# A nanobody against a PepSY domain-containing protein

The target was a PepSY domain-containing protein from Hyphomicrobiales: MPVPRITTALILLGCLVAPGQASLGADRSPRACLTRAEQRDAIAERKAIPLAAAIKLLRERGRRGEVVRADLCKRDDKLVYELTLLGRNGKVARVEIDAGNGEPISGL

The starting binder was a nanobody: QVQLVESGGGLVQPGRSLRLSCAASGYTIGGGYLAWYRQAPGKQRELVASIDYDGSTKYADSVKGRFTISRDNGKNTVYLQMNSLKPEDTAVYYCNVGSTDYWGQGTQVTVSS

The predicted pose of the binder on its target:
Amino acid sequence: MPVPRITTALILLGCLVAPGQASLGADRSPRACLTRAEQRDAIAERKAIPLAAAIKLLRERGRRGEVVRADLCKRDDKLVYELTLLGRNGKVARVEIDAGNGEPISGL
Amino acid sequence: QVQLVESGGGLVQPGRSLRLSCAASGYTIGGGYLAWYRQAPGKQRELVASIDYDGSTKYADSVKGRFTISRDNGKNTVYLQMNSLKPEDTAVYYCNVGSTDYWGQGTQVTVSS
Repeated sequence: MPVPRITTALILLGCLVAPGQASLGADRSPRACLTRAEQRDAIAERKAIPLAAAIKLLRERGRRGEVVRADLCKRDDKLVYELTLLGRNGKVARVEIDAGNGEPISGL
Repeated sequence: QVQLVESGGGLVQPGRSLRLSCAASGYTIGGGYLAWYRQAPGKQRELVASIDYDGSTKYADSVKGRFTISRDNGKNTVYLQMNSLKPEDTAVYYCNVGSTDYWGQGTQVTVSS
């Protein structure tokens, strides 16, 4: 399915207040996150450990809460699991884990 | 910056044992994929042993029963115990930690009378 909308809506009618304001958002994926197929490939190629293994290591470090969202995303030269945890008190926390070794990056 | 230092290689007689070590710095080996490869002169680098996130191991057929890979996360080190060494095991041995982008400089193992 072609995307004719990109070519017409943004460029022609937009009375661009500032030329060049058009988002050149090249995104190879806007958050650089992998599809499920790409995630399976990365795990099969040993570039990432499986999500369950990353969560297990997180638990061994004492992190609690239900994982309610998990994405595998590319960040510079590595793969990162971006997790959203829901705590027993209803608080939401974001945790990032190096997908290559299961070590936390942020959100401990 | 990631650094990997292999050690434990040397010249030994057939039938003897060596233990290779690969100490990582700037990188925590954690639950990542760890492997030993070797390369003999004129040959392609081949997988010798690997240990995966769940502790499962894989060995080349030529070394099964003689070699054992292990890791010690407390020392941030991966090991290759090599028993019953044969002249055919002569090679430079490299460790690989995490993705294929992390390699050590290699340690020479020479098995000869």

Residues are numbered sequentially along each chain, without an antibody scheme. All structures were modelled and all binding outcomes predicted from them, with nothing measured.

At the site, the binder's CDR1 loop ran along target N101 and E103. CDR2 faced target R46 and a nonpolar patch formed by I49, P50 and A53.

## CDR1 and its neighbouring loops

The first mutant changed Y to F at position 27, which rested against target N101, and G to Y at 98 in CDR3, which grazed target R46. Carrying both, the binder was predicted to bind far worse than the starting design. No reliable pose emerged, and the lost hydroxyl and added bulk could not be judged separately.

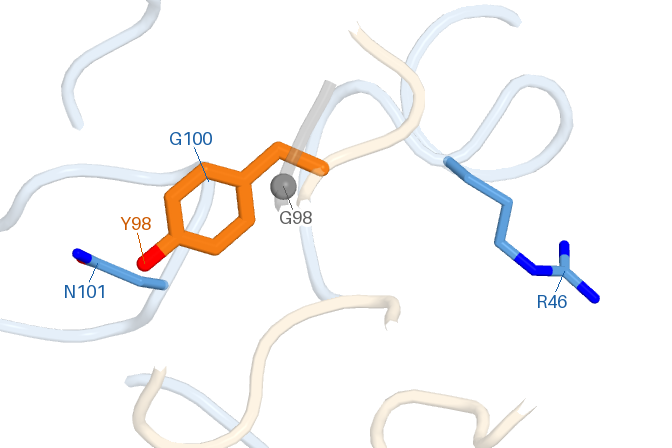
G to Y at 98 with target R46, G100 and N101; old side chains are gray, new ones orange and target residues blue. These views use one predicted model apiece and draw its polar contacts as dashes; only those that persist from model to model count as bonds in the text.

Next came G to Q at position 30, which lightly touched target N101 and E103. Predicted binding fell sharply, with no dependable pose. The loop may need glycine's small size or backbone freedom here.

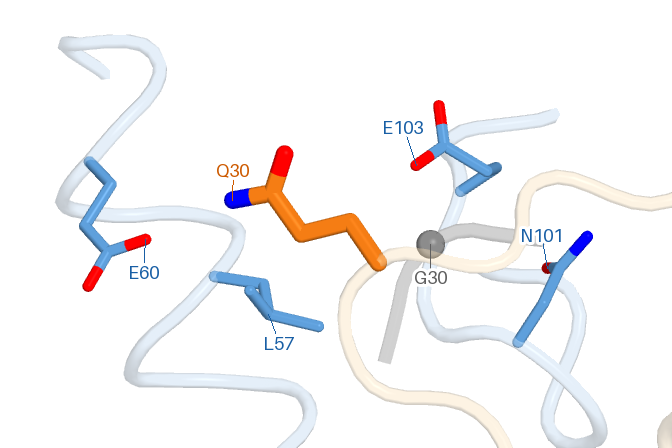
G to Q at 30, with target L57, E60, N101 and E103.

G to R at position 31, whose backbone hydrogen-bonded to that of target N101, was paired with G to N at 98, beside target R46. Against the starting design, this mutant bound tighter in the model and became the best design so far. R31 kept the backbone bond and packed against target L57, N98 met target G100, and binder S99 bonded to the backbone of target E45. Added packing probably helped, though neither mutation could take sole credit.

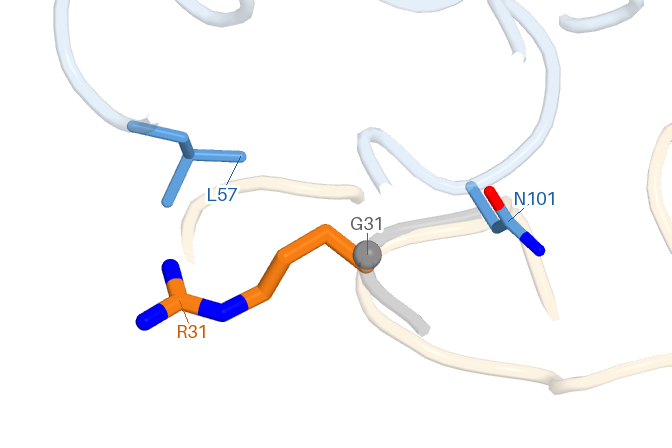
G to R at 31, with target L57 and N101.

On that background, I to V at position 29, barely reaching target N101, came with R to L at 31, which contacted target L57 and N101. With these, the binder was expected to bind far worse. There was no trustworthy pose to explain why, although the shorter valine may have supported the loop less well.

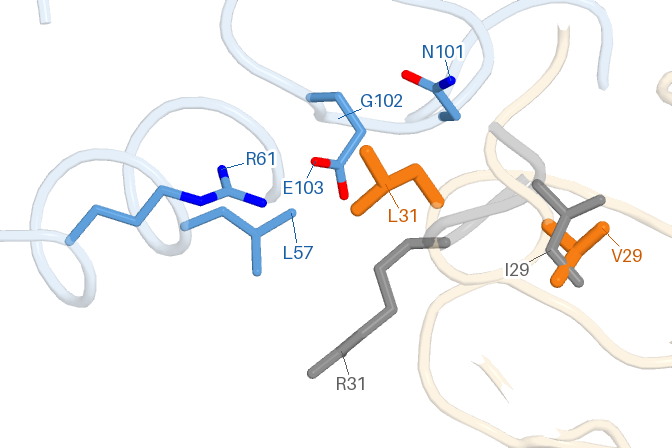
I to V at 29 and R to L at 31, with target L57, R61, N101, G102 and E103.

Another mutant changed G to N at position 32, which brushed target G100 and N101, and Y to D at 33, which lay against target R46. Computed binding dropped steeply, and the binder found no convincing placement. Crowding at 32 or losing the ring at 33 could each be responsible.

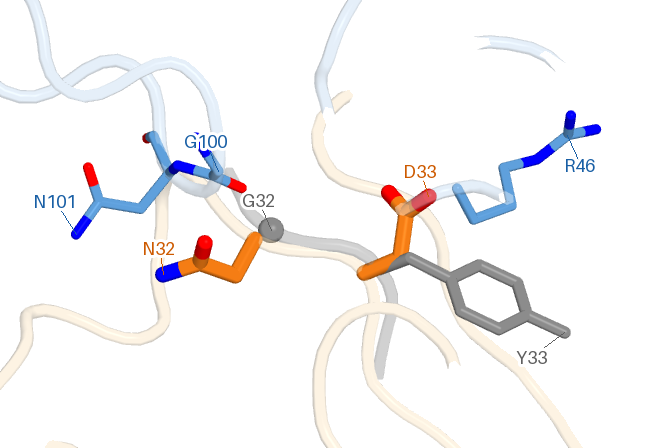
G to N at 32 and Y to D at 33, with target R46, G100 and N101.

G to V at position 30, near target N101 and E103, accompanied Y to D at 53, which covered target I49, P50 and A53. Relative to the best design so far, predicted binding was far weaker, without a settled pose. Both were plausible liabilities: a branched residue replacing glycine, and a charge facing a nonpolar patch.

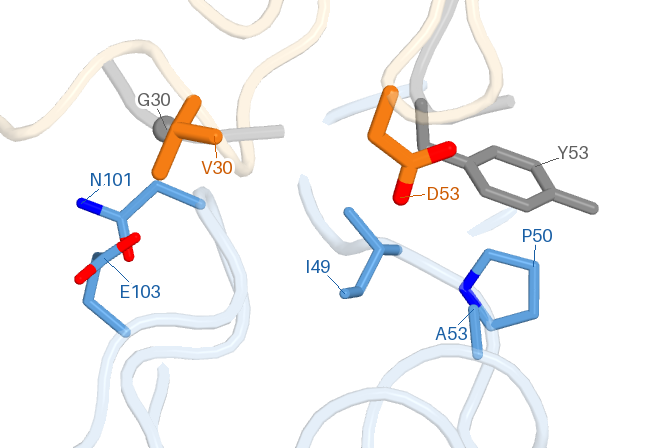
G to V at 30 and Y to D at 53, with target I49, P50, A53, N101 and E103.

R to L at position 31, against target L57 and N101, returned with D to E at binder position 101, which had no stable contact. This binder was predicted to bind about as well as the best design so far and was not kept. L31 retained the backbone bond and packed against target I49 and L57. Arginine's charge therefore seemed dispensable, casting suspicion on the earlier valine at 29.

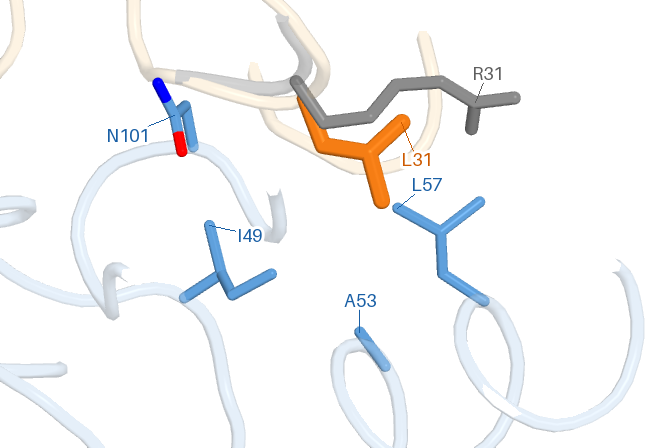
R to L at 31, with target I49, A53, L57 and N101.

## Around target E45, R46 and K47

Y to Q at position 33 replaced the ring lying on target R46. Modelled binding went down. Q33 still touched R46, while binder N98 gained hydrogen bonds to target E45 and K47 but left G100, and binder S99 lost its bond to E45. The new bonds apparently did not make up for an aromatic face against arginine.

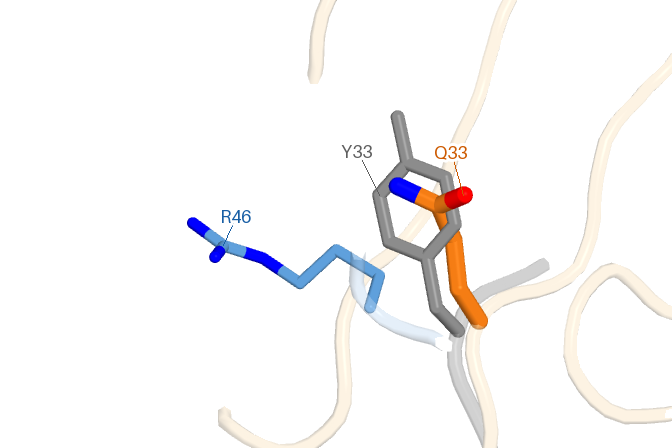
Y to Q at 33, with target R46.

R to L at position 31, contacting target L57 and N101, was then combined with D to T at 52, which formed a salt bridge with target R46. The mutant came out far weaker in prediction, with no reliable pose. Since leucine had been tolerated once, removing the salt bridge with little to replace it was the likelier cause.

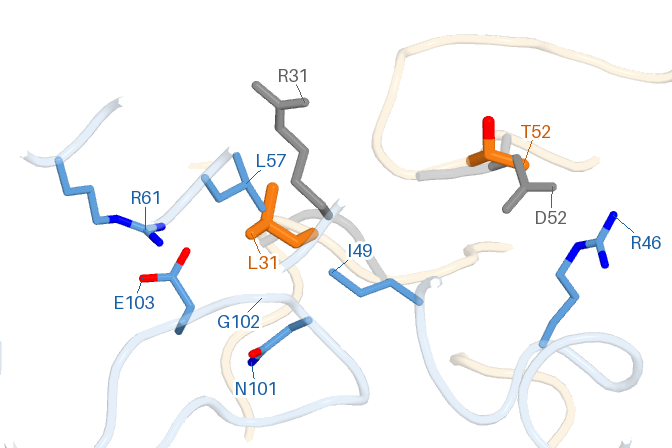
R to L at 31 and D to T at 52, with target R46, I49, L57, R61, N101, G102 and E103.

In CDR3, N to L at position 98, resting on target G100, came with S to R at 99, bonded to the backbone of target E45. Carrying these, the binder was predicted to bind worse. L98 still met G100, but R99 only grazed target E45 and R46. The lost hydrogen bond, or a positive charge near R46, may have mattered.

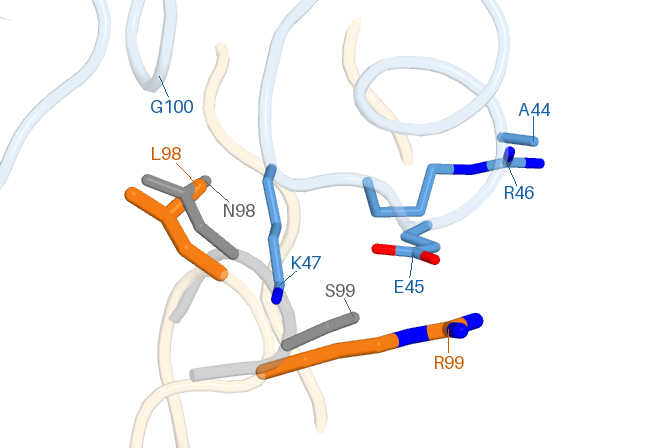
N to L at 98 and S to R at 99, with target A44, E45, R46, K47 and G100.

D to F at binder position 101 changed a residue with no lasting target contact. Expected binding stayed about level, and the aspartate was retained. F101 packed against target K47 and binder Y27 gained a hydrogen bond to target N101, but these extra contacts brought no evident benefit.

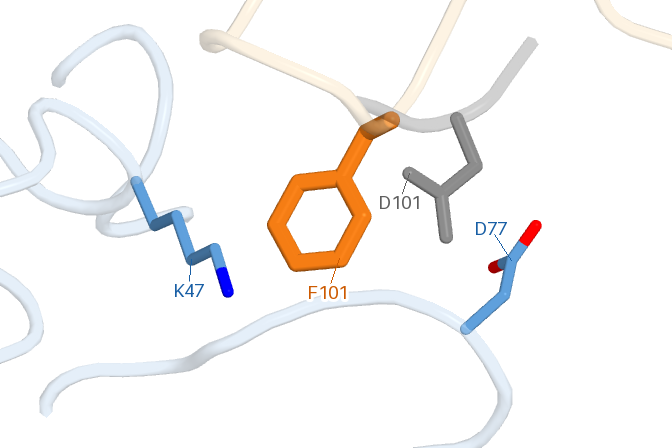
D to F at 101, with target K47 and D77.

## Where CDR1 meets CDR2

G to H at position 32 put a ring where glycine had skimmed target G100 and N101. Against the best design so far, computed binding was far weaker, and no credible pose formed. This single mutation suggested that the position had little room or needed a backbone shape favoring glycine.

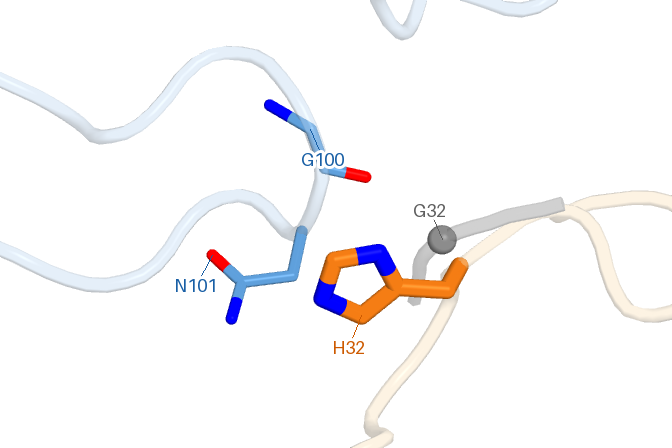
G to H at 32, with target G100 and N101.

Y to E at position 53 replaced the ring over target I49, P50 and A53. With glutamate, the binder was predicted to bind far worse and could not be placed confidently. As with the earlier aspartate, a carboxylate probably suited this nonpolar surface poorly, since it would shed water without gaining a partner.

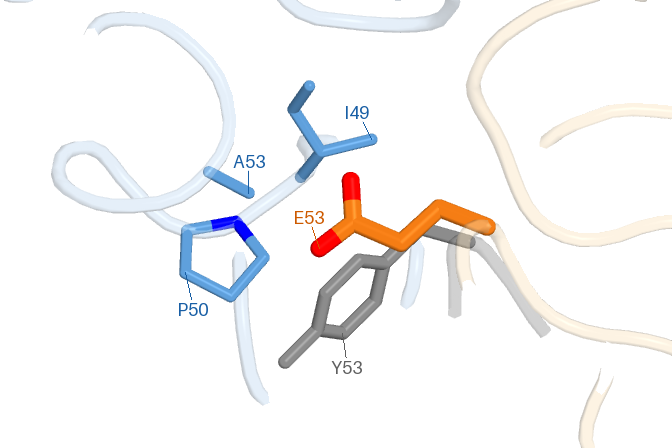
Y to E at 53, with target I49, P50 and A53.

Next door, D to W at position 52 replaced the salt-bridge partner of target R46. Predicted binding went up, and the tryptophan was carried forward. W52 packed against both R46 and target P50. A broad aromatic surface, well suited to arginine and proline, seemingly repaid the lost charge pair in a way threonine could not.

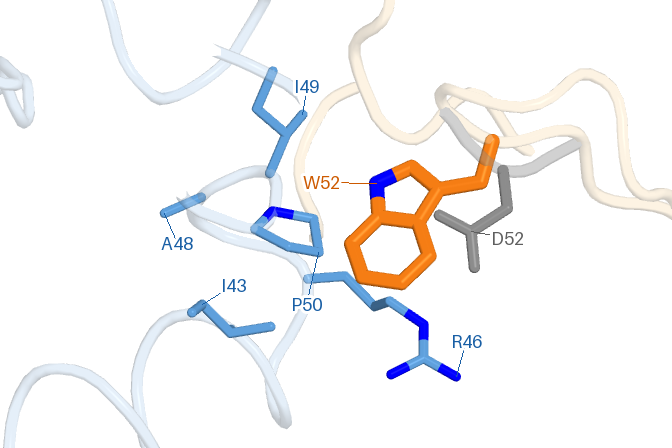
D to W at 52, with target I43, R46, A48, I49 and P50.

R to L at position 31, on target L57 and N101, was next joined by N to L at 98, on target G100. Compared with the W52 design, this mutant was modelled as far weaker, with no dependable pose. Each leucine had allowed a pose in another mutant, so the known contacts did not explain a loss this large.

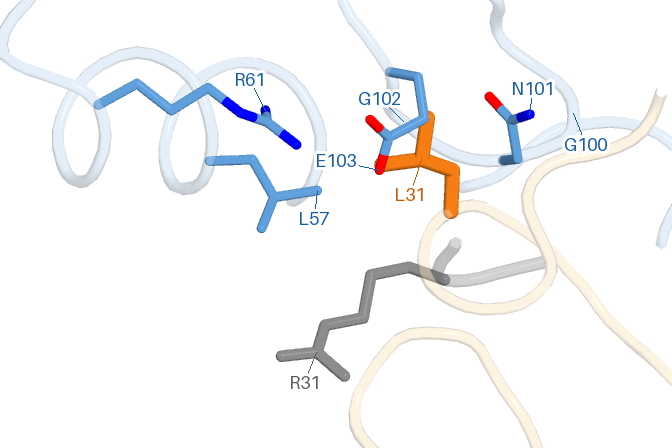
R to L at 31, with target L57, R61, G100, N101, G102 and E103.

R to N at position 31, again facing target L57 and N101, came with W to Y at 52, against target R46 and P50. Carrying both, the binder was expected to bind far worse. N31 preserved the old contacts. Y52 kept R46 and bonded to the backbone of target A48 but lost P50, while binder Y53 lost target I49. Poorer coverage of the nonpolar patch was a likely cause, though the mutations were not separated.

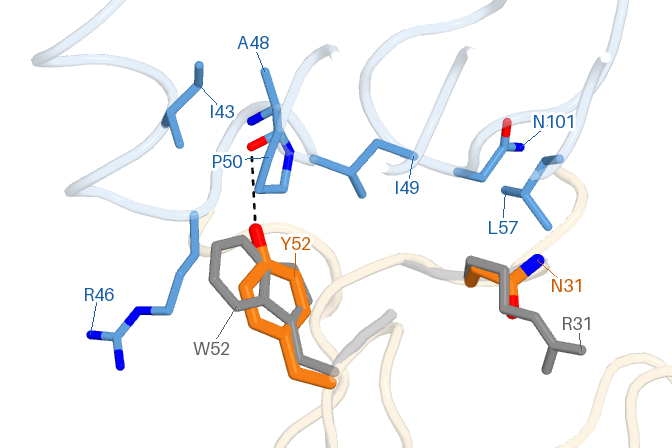
R to N at 31 and W to Y at 52, with target I43, R46, A48, I49, P50, L57 and N101.

## CDR3 and the ends of CDR1

L to N at position 34 and T to I at 100 changed two binder residues without persistent target contacts. Computed binding rose, and both were kept. N34 still made no steady contact, and I100 only brushed target D77 and K78. Elsewhere, binder Y27 gained a hydrogen bond to target D98, and binder N98 left target G100 to bond with the backbone of E45 and R46, while binder S99 lost its E45 bond. The benefit was probably indirect, through resettled loops, and could have come from either mutation.

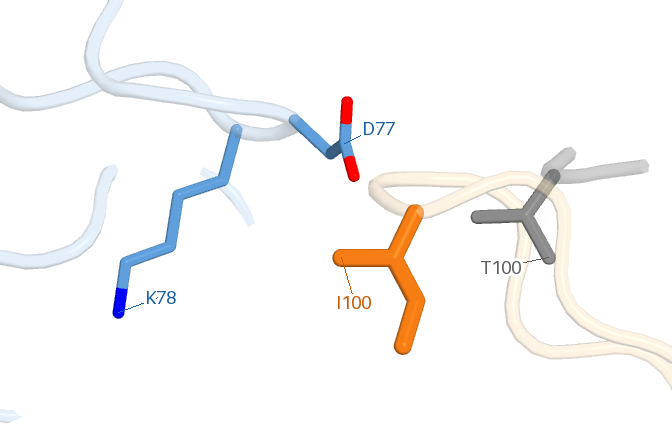
T to I at 100, with target D77 and K78.

W to H at position 52, now packed against target I43, R46 and P50, was paired with N to E at 98, hydrogen-bonded to target E45, R46 and K47. This mutant was predicted to be far weaker than the best design so far. Both new residues engaged R46, H52 by a hydrogen bond and E98 by a salt bridge. Binder R31, Y33 and S99 picked up target E60, I49 and K47 respectively, while Y27 lost target D98. These gains apparently could not replace the broad ring and the asparagine's bonding network.

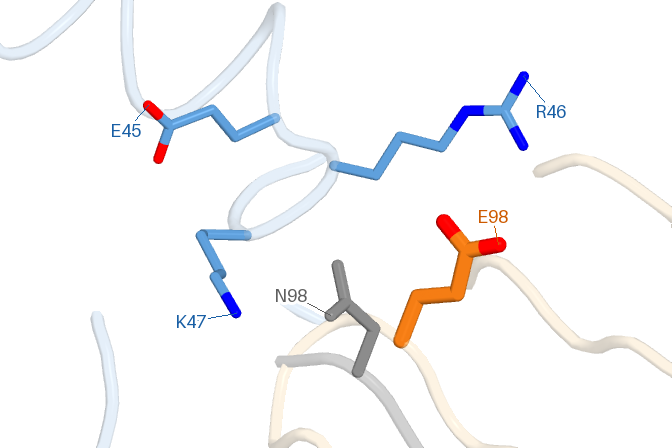
N to E at 98, with target E45, R46 and K47.

Y to I at position 27, hydrogen-bonded to target D98 and N101, came with G to Y at 32, just touching target G100 and N101. With these, the binder was predicted to bind far worse, and its pose was uncertain. Isoleucine cannot make those side-chain bonds, but replacing G32 might have been enough alone, as it was with histidine.

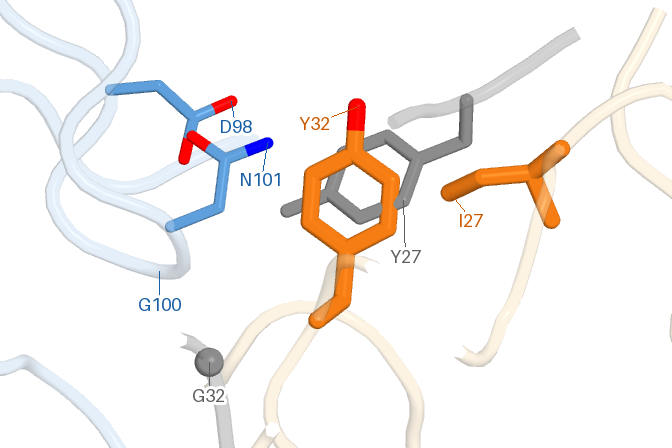
Y to I at 27 and G to Y at 32, with target D98, G100 and N101.

## The whole interface

The best design overall carried G to R at 31, L to N at 34, D to W at 52, G to N at 98 and T to I at 100. It was predicted to bind far better than the starting design, with a confidently modelled interface.

Its sequence was: QVQLVESGGGLVQPGRSLRLSCAASGYTIGRGYNAWYRQAPGKQRELVASIWYDGSTKYADSVKGRFTISRDNGKNTVYLQMNSLKPEDTAVYYCNVNSIDYWGQGTQVTVSS

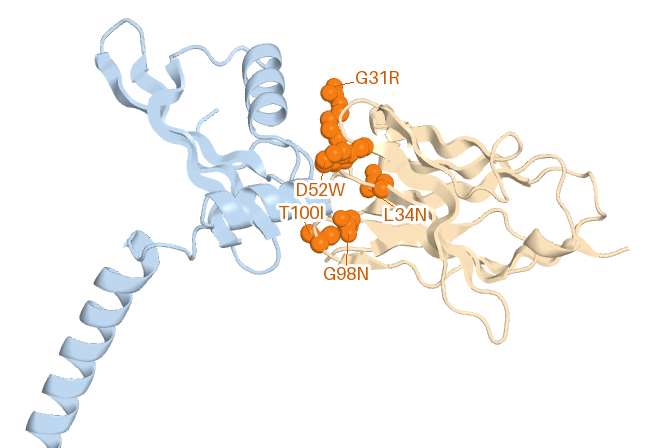
The final complex, with the target pale blue, the binder pale orange and side chains differing from the start as orange spheres.

The predictions favored aromatic binder residues over target R46 and the adjoining nonpolar patch: Y33 on R46, W52 across I43, R46 and P50, and Y53 over I49, P50 and A53. In CDR1, they favored backbone bonds from T28 and R31 to target N101, a tyrosine at 27 bonding to target D98 and N101, and a side chain at 31 reaching target L57. In CDR3, they favored a small neutral amide at 98, hydrogen-bonding along target E45 to K47. Binder N34 and I100 helped as a pair, while position 101 tolerated change.

The predictions argued against replacing glycine at 30 or 32, putting an acid at 53, or trading the large rings at 33 and 52 for smaller polar groups, even when new hydrogen bonds or salt bridges appeared.